# Mutating a nanobody against a bacterial nucleotidyltransferase substrate binding protein-like protein

The target, a bacterial nucleotidyltransferase substrate binding protein-like protein or one domain of it: MSEISIEPLKLTIAALEQGLSEHEQYPQLLTVRDGVIQRFEIAMDVSRQLLIRVLKEVFFIEEASARKDTFREAAQVGLFADVEAWLGYLAARNRTSHTYDSAIADQVFAHIPSFLPDARDLYQRLLRHVA

The starting nanobody (VHH): QVQLQESGGGLVQAGGSLRLSCAASGSTISTYLMGWYRQAPGKLRELVAAIFPNGFTIYADSVKGRFTISRDNAKNTVYLQMNSLKAEDTAVYYCNAFDLESGTGNEYWGQGTQVTVSS

A model of the two together, with the target as the first chain:
Amino acid sequence: MSEISIEPLKLTIAALEQGLSEHEQYPQLLTVRDGVIQRFEIAMDVSRQLLIRVLKEVFFIEEASARKDTFREAAQVGLFADVEAWLGYLAARNRTSHTYDSAIADQVFAHIPSFLPDARDLYQRLLRHVA
Amino acid sequence: QVQLQESGGGLVQAGGSLRLSCAASGSTISTYLMGWYRQAPGKLRELVAAIFPNGFTIYADSVKGRFTISRDNAKNTVYLQMNSLKAEDTAVYYCNAFDLESGTGNEYWGQGTQVTVSS
Repeated sequence: MSEISIEPLKLTIAALEQGLSEHEQYPQLLTVRDGVIQRFEIAMDVSRQLLIRVLKEVFFIEEASARKDTFREAAQVGLFADVEAWLGYLAARNRTSHTYDSAIADQVFAHIPSFLPDARDLYQRLLRHVA
Repeated sequence: QVQLQESGGGLVQAGGSLRLSCAASGSTISTYLMGWYRQAPGKLRELVAAIFPNGFTIYADSVKGRFTISRDNAKNTVYLQMNSLKAEDTAVYYCNAFDLESGTGNEYWGQGTQVTVSS
């Protein structure tokens, strides 16, 4: 129980906040946009890994075979307010391999401002179970 | 699976420098989120610095501009260069590894190394 650290999620949220702040100052710089997208990709991967571990060790739910099932199980145990939003973030994360296409990059980027407060909410809910 | 061993701690005068090392064994750390944390007596463990697999770094406000985290994947080692040390930097420093890729979410801690800054 106490061996689960949620600090990696806090770190990725901080990295994403910094990236969005930089993008706000330099919205025309594609390298800044791409950096934000990369940090979003990392934050989603960290979130998924933490969910798998918390579901197994706190809620005794083994990892599902599909990524969507992990997020649905997490919602059922109260780790998200809005599972449909998180499934949208997962779909956007899965498209990050195609963000060499600027239109796809912009589509993925559009999810990130709403993801940030939802990631903070997840962090706070995880604190109640593992802190 | 992953074992982390910190080294490089010790006693140093205020204004001095130290370099901490965290050597990893059992697995490569190139895909891990690596971090340095510290814990002073009677306080909670707190983040000092972290480095992501892509090289992005994060620092606590209290150390920003003074400390630098780096990684050497060939040596499977993470470093913390600590400059302009202050008495409030006195703590046990811990290395941390978080597995981003394996789907297990495993996290590993070192045993810690003491840093003491005298005035």

The site is mostly helical. The target offers nonpolar side chains at P8, L11, A15, I42, V46 and L50, with polar ones such as S5, E7, Q38, R39, Q49 and R53 nearby. The nanobody's CDR2 covers the L11–A15 stretch and reaches Q38 to I42, its CDR3 lies along V46 to R53, and its framework meets E7 and L11. Numbering is sequential along each chain, not by an antibody scheme. Every structure and outcome here is computed, and none is measured in an assay.

## 1. A50V

Binder A50, in CDR2, just grazes target L11. In summary, A50V is a predicted setback. The mutant has no reliable placement on the target, so there are no new contacts to read; perhaps a branched side chain is too bulky here. The starting design remains the running best.

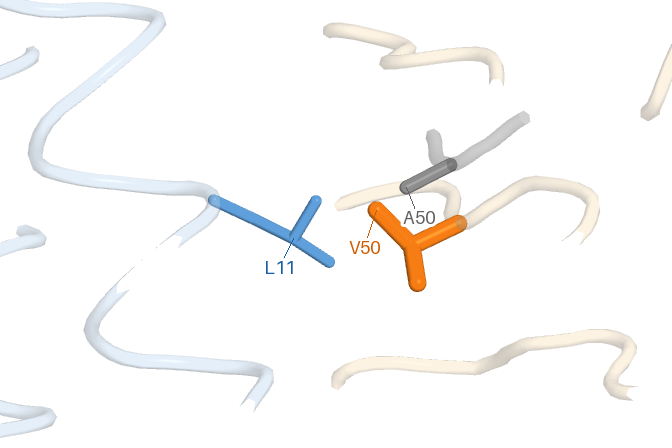
A50V beside target L11, with the old side chain in gray, the new one in orange and the target in blue. Only one of the repeated predictions is pictured each time, with dashes for its possible hydrogen bonds; the description keeps to bonds found in a majority of the models.

## 2. F98W

Binder F98, in CDR3, rests against target P8, V46, Q49 and L50. Following F98W, the complex shows improved predicted binding. Tryptophan keeps all four partners and adds target R53, so the larger ring probably covers this patch more fully. Binder L47 also gains a backbone hydrogen bond to target E7, while binder N54 loses its hydrogen bond to target Q38. F98W is carried forward.

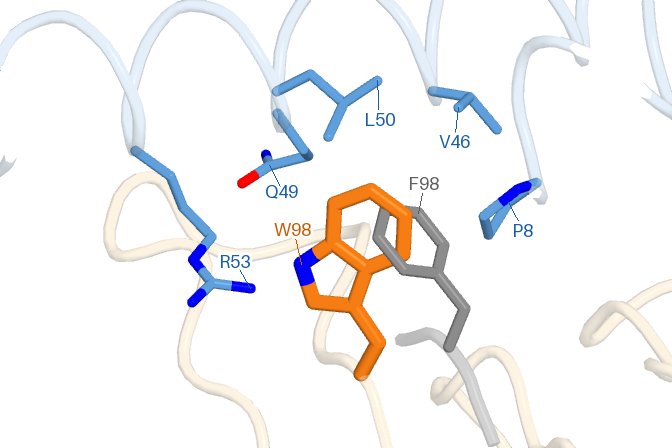
F98W with target P8, V46, Q49, L50 and R53.

## 3. L33P, D99N, L100I, G103W

Binder L33, in CDR1, brushes target P8. In CDR3, D99 is at the edge of target Q49, L100 lies against Q49 and hydrogen-bonds to it through the backbone, and G103 skims target R48 and I52. Together these mutations seem to hurt predicted binding badly, and no dependable pose emerges. Introducing proline or replacing glycine can distort a loop, but no single culprit can be identified.

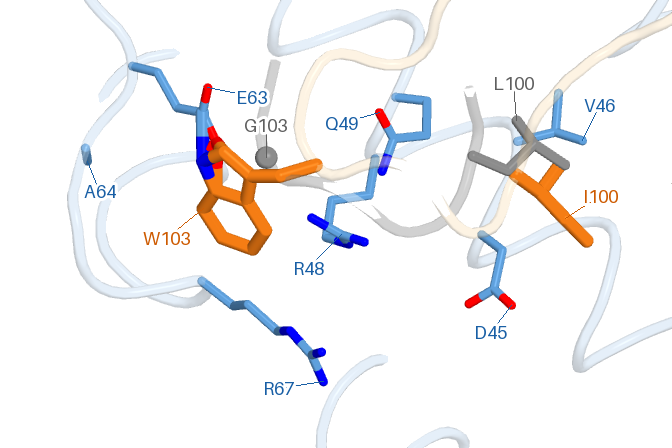
G103W and L100I near target V46, R48, Q49 and E63.

## 4. Y59R

Binder Y59, in CDR2, has only marginal contact with target L11. Y59R leaves the nanobody a roughly equal binder in the prediction. Arginine is just as peripheral, which probably explains why such a different side chain matters so little. The running best stays.

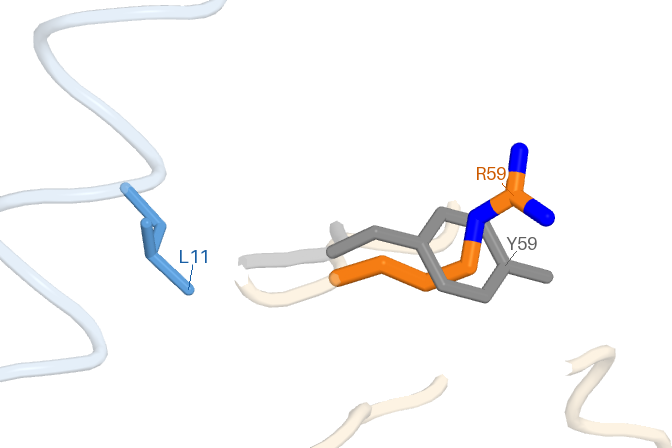
Y59R near target L11.

## 5. D99L

Binder D99 hardly reaches target Q49. The computed verdict on D99L is a setback. Leucine gets no closer, and the pose shifts: binder L47 loses its hold on target E7, while binder F52 gains target L11 and T12. These exchanges don't clearly explain the loss, though aspartate may help shape CDR3. D99 is retained.

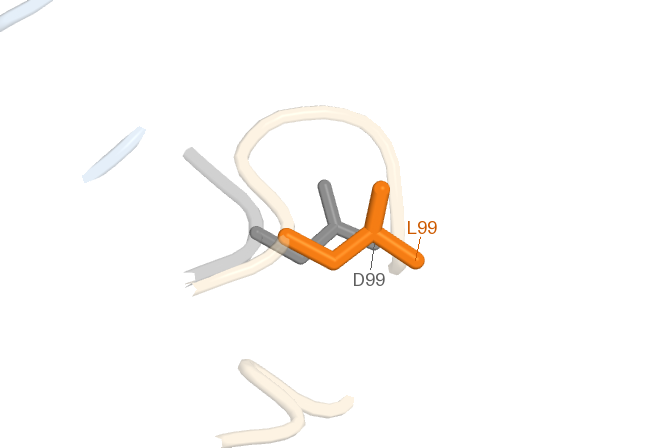
D99L, with the old binder laid onto the new pose and no target residue close enough to draw.

## 6. L100E

Binder L100 meets target Q49 through close contact and a backbone hydrogen bond. After L100E, modelled binding is severely impaired, with no trustworthy pose. A carboxylate is probably costly so near target V46 and the acidic D45. The leucine stays.

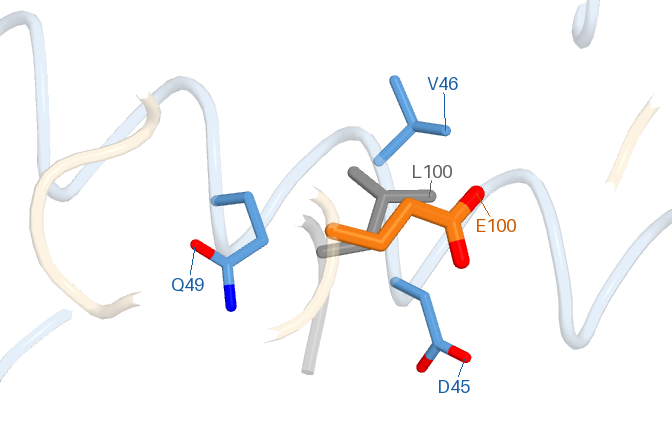
L100E near target D45, V46 and Q49.

## 7. N54S, F56L, L100I, T104V

In the binder's CDR2, N54 brushes target Q38 and I42, and F56 leans on target R39 and I42. In CDR3, L100 holds target Q49 and T104 grazes target I52. This combination appears to do major harm to predicted binding. Binder L56 keeps I42 but loses R39, and I100 retains only the backbone bond to Q49, while S54 and V104 stay marginal. Thinner packing is a plausible cause, though none of the four is isolated. All are dropped.

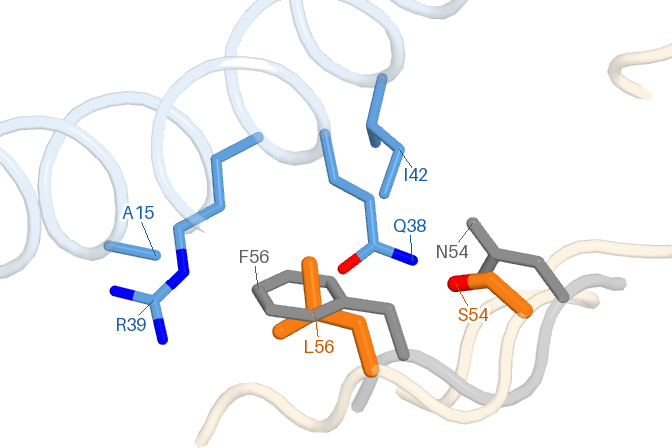
F56L and N54S with target A15, Q38, R39 and I42.

## 8. N54V

In the running best, binder N54 sits loosely by target Q38 and I42, without a hydrogen bond. N54V makes the nanobody a stronger predicted binder. Valine settles against Q38, and the pose shifts so that binder L33 and A50 engage target L11, while binder L47 releases target E7. Removing an amide with no partner across the interface may help, as may the closer fit around L11. N54V joins the running best.

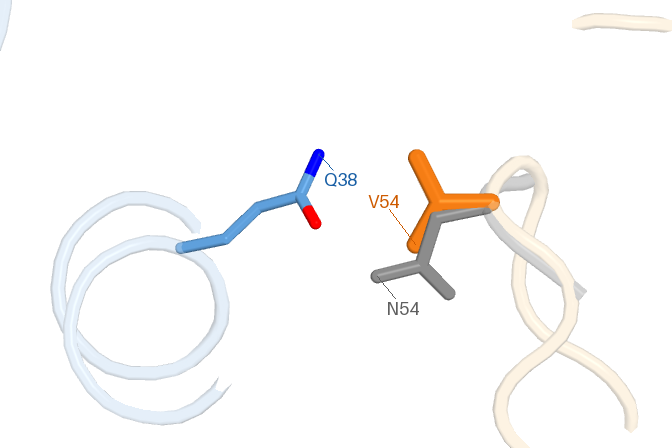
N54V beside target Q38, with the old binder laid onto the new pose.

## 9. L33D, F56N, T57N, G105S

Binder L33 now lies against target P8 and L11, and F56 against target R39. The backbone of binder T57 hydrogen-bonds to target Q18, and G105 skims target R53. Taken together, the four are a large predicted setback, and the complex cannot be placed with confidence. Two hydrophobic contact residues turn polar at once, a likely cost, although the blame cannot be apportioned.

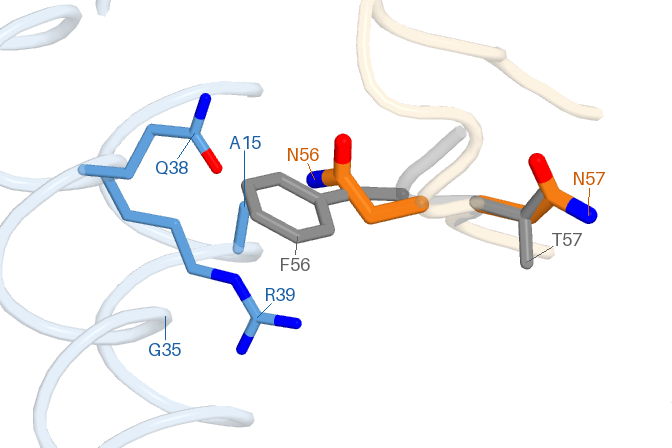
F56N and T57N near target A15, Q38 and R39, with the mutant laid onto the earlier design's pose.

## 10. L33E

Here binder L33, the partner of target P8 and L11, changes alone. With L33E, the complex shows sharply impaired predicted binding and no credible pose. Neither target side chain can compensate a buried charge, so the position probably needs to stay nonpolar. The aspartate in mutant 9 may have had the same problem. The running best is unchanged.

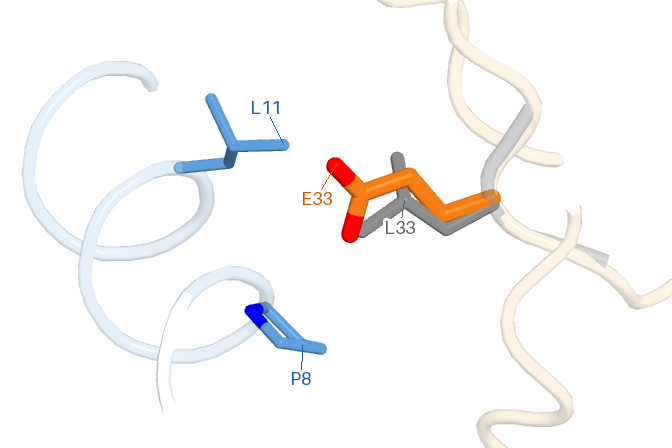
L33E by target P8 and L11, with the mutant laid onto the earlier design's pose.

## 11. G103R

Binder G103 makes only glancing contact with target Q49. G103R seems to help binding in the model. Arginine reaches target E63 and forms a salt bridge, which apparently outweighs the nearby like charge of target R48. Binder W98 and the D99 backbone also gain hydrogen bonds to Q49, and W98 gains contact with target L50. G103R is kept.

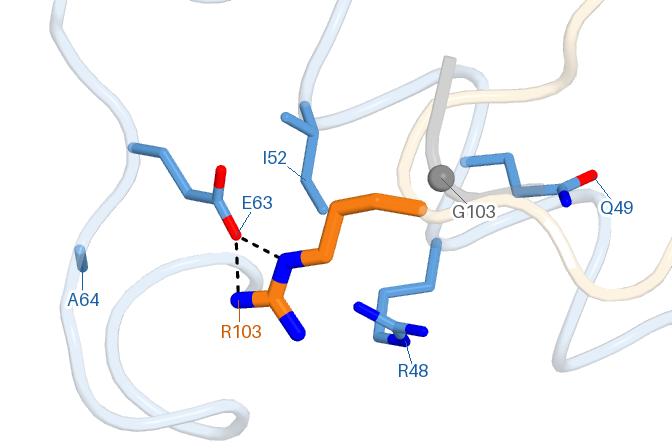
G103R among target R48, Q49, I52, E63 and A64.

## 12. F52Y, D99R, G105M, N106R

Binder F52, in CDR2, nestles among target L11, T12, A15 and I42. The backbones of binder D99 and G105 hydrogen-bond to target Q49 and R53 respectively, and binder N106 brushes R53. These mutations leave a much weaker predicted binder, without a reliable pose. A hydroxyl in a largely nonpolar pocket, added positive charge near R53 and the loss of a flexible glycine are all possible causes. None is carried forward.

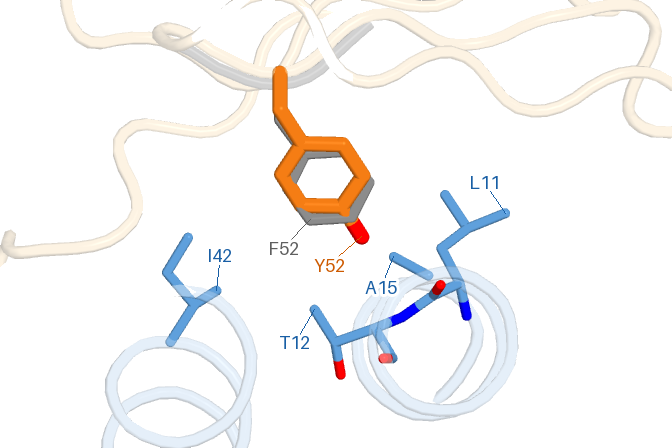
F52Y with target L11, T12, A15 and I42.

## 13. I58L, W98D, T104S, E107P

Binder I58, in CDR2, covers target A14 and A15. W98 contacts target S5, P8 and L50 and hydrogen-bonds to Q49. T104 rests on target I52 with a backbone bond to R53, and E107 hydrogen-bonds to target S5. The predicted result is a setback. In a shifted pose, binder D98 forms a salt bridge with R53, P107 lies against R53, L58 moves to target L11, and S104 only grazes target K56. The new ion pair probably cannot repay the lost packing and hydrogen bonds. The running best stands.

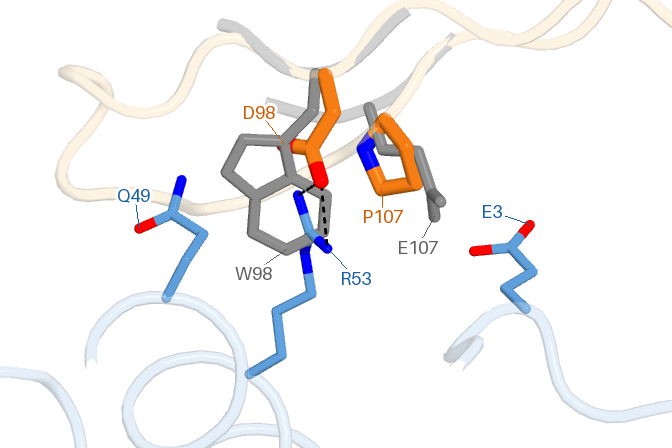
W98D and E107P near target E3, Q49 and R53, with the old binder laid onto the new pose.

## 14. R103Y

Binder R103 pairs with target E63, close to target R48. Following R103Y, computed binding is impaired. Tyrosine finds target I52, but the salt bridge goes, along with the hydrogen bonds from binder W98 and D99 to target Q49. This suggests that arginine's charge and reach matter more than bulk alone. R103 stays.

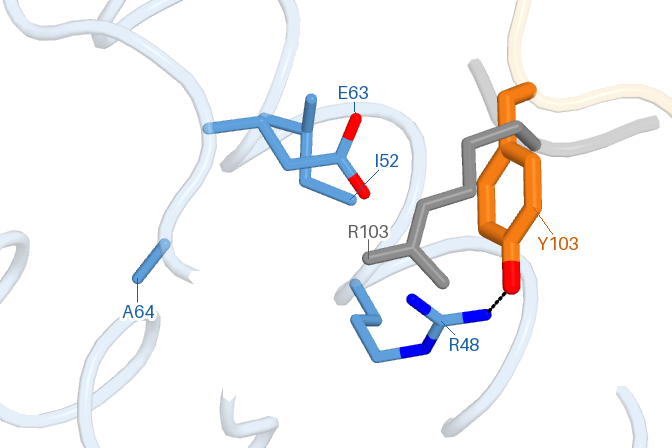
R103Y with target R48, I52, E63 and A64.

## 15. F52Y, W98L, E101H, G105D

Binder F52 sits in the pocket of target L11, T12, A15 and I42, while W98 spans target S5, P8, Q49 and L50. Binder E101 grazes Q49, and the G105 backbone bonds to target R53. The set appears very damaging to predicted binding, and no convincing pose is found. Leucine cannot supply tryptophan's ring or side-chain hydrogen bond. F52Y and a change at G105 also recur from mutant 12, but neither is tested alone. All four are discarded.

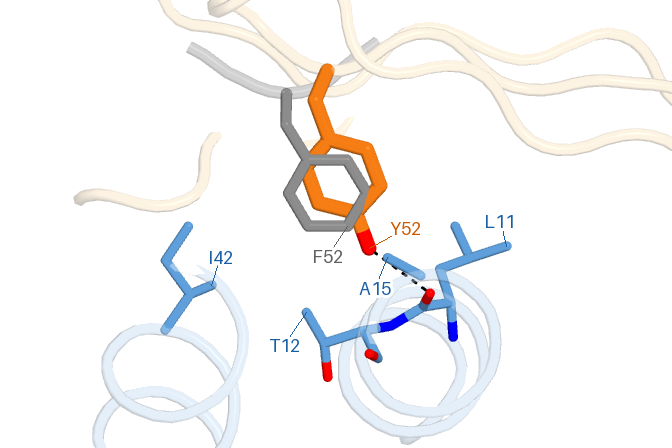
F52Y amid target L11, T12, A15 and I42.

## 16. S102T

Binder S102, in CDR3, hydrogen-bonds to target Q49 through its backbone. S102T leaves predicted binding about as strong as before. Threonine makes the same bond, which presumably is indifferent to an extra methyl group. The running best keeps serine.

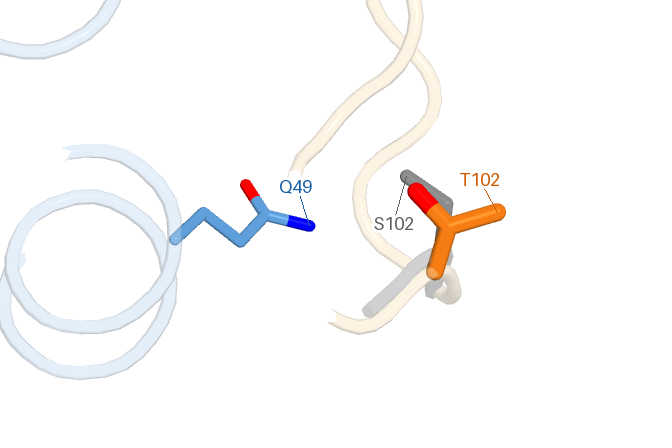
S102T beside target Q49.

## 17. L33I, V54G, I58L, S102T

Binder L33 contacts target P8 and L11, V54 contacts target Q38, I58 covers target A14 and A15, and the S102 backbone bonds to target Q49. Overall, this mutant is a predicted improvement. Binder L58 adds L11 to the two alanines and T102 keeps its bond, while I33 and G54 touch the target only lightly. Binder P53 gains target I42, and binder Y37 a hydrogen bond to target E7, though binder A50 loses L11 and T104 its bond to target R53.

CDR2 may simply seat better, and the valine's contact with Q38 is evidently dispensable in this setting. No mutation can take the credit: S102T was neutral alone, and I58L also appeared in mutant 13. All four are carried forward.

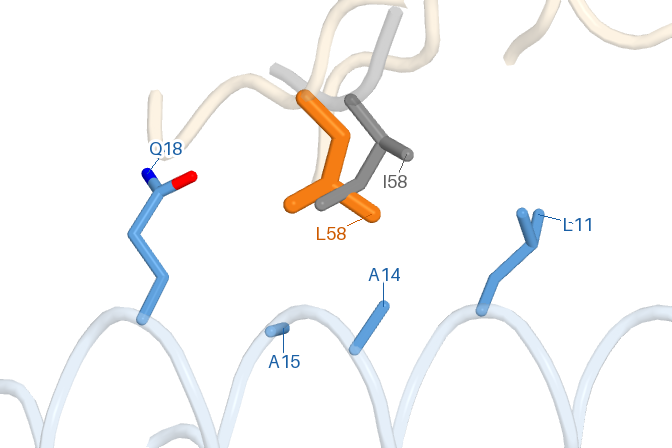
I58L with target L11, A14, A15 and Q18.

## The best design and what the target wants

Mutant 17 is the best overall: QVQLQESGGGLVQAGGSLRLSCAASGSTISTYIMGWYRQAPGKLRELVAAIFPGGFTLYADSVKGRFTISRDNAKNTVYLQMNSLKAEDTAVYYCNAWDLETRTGNEYWGQGTQVTVSS

It differs from the start by L33I, N54G, I58L, F98W, S102T and G103R. Its predicted binding is far better than the starting design's, and its interface is modelled with confidence.

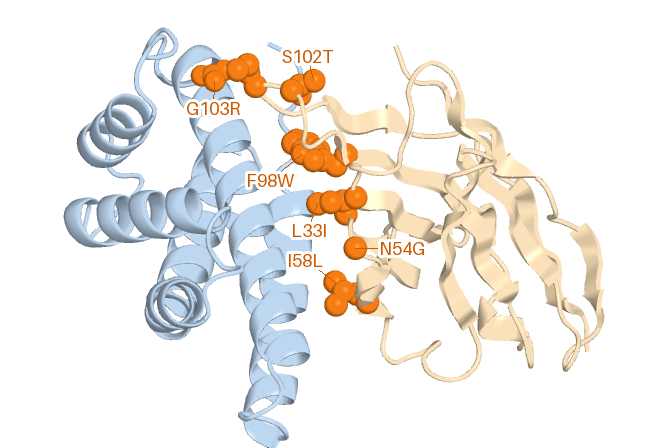
The whole final complex, with the target in pale blue, the binder in pale orange and the side chains that differ from the start as orange spheres.

The predictions favor hydrophobic cover for target L11, A14, A15 and I42, supplied by binder L47, F52, P53, F56, L58 and L100. They favor tryptophan at binder 98, lying over target P8 and L50 and hydrogen-bonding to Q49. Target Q49 is the polar hub, also bonding to the backbone of binder 99, 100 and 102. Around the rim, arginine at binder 103 pairs with target E63, and binder T104 rests on target I52 and R53. Binder Y37, E107 and the T57 backbone hydrogen-bond to target E7, S5 and Q18 respectively.

The predictions also favor an aliphatic residue at binder 33, alanine over valine at 50, and valine or, in the final combination, glycine at 54. Binder 59 and 102 tolerate the changes tried. The clearest things to avoid are acidic side chains at binder 33 and 100, followed by leucine at 99 and tyrosine at 103. Replacing binder F52, F56 or G105 also looks risky, although that evidence comes only from mutants with several changes.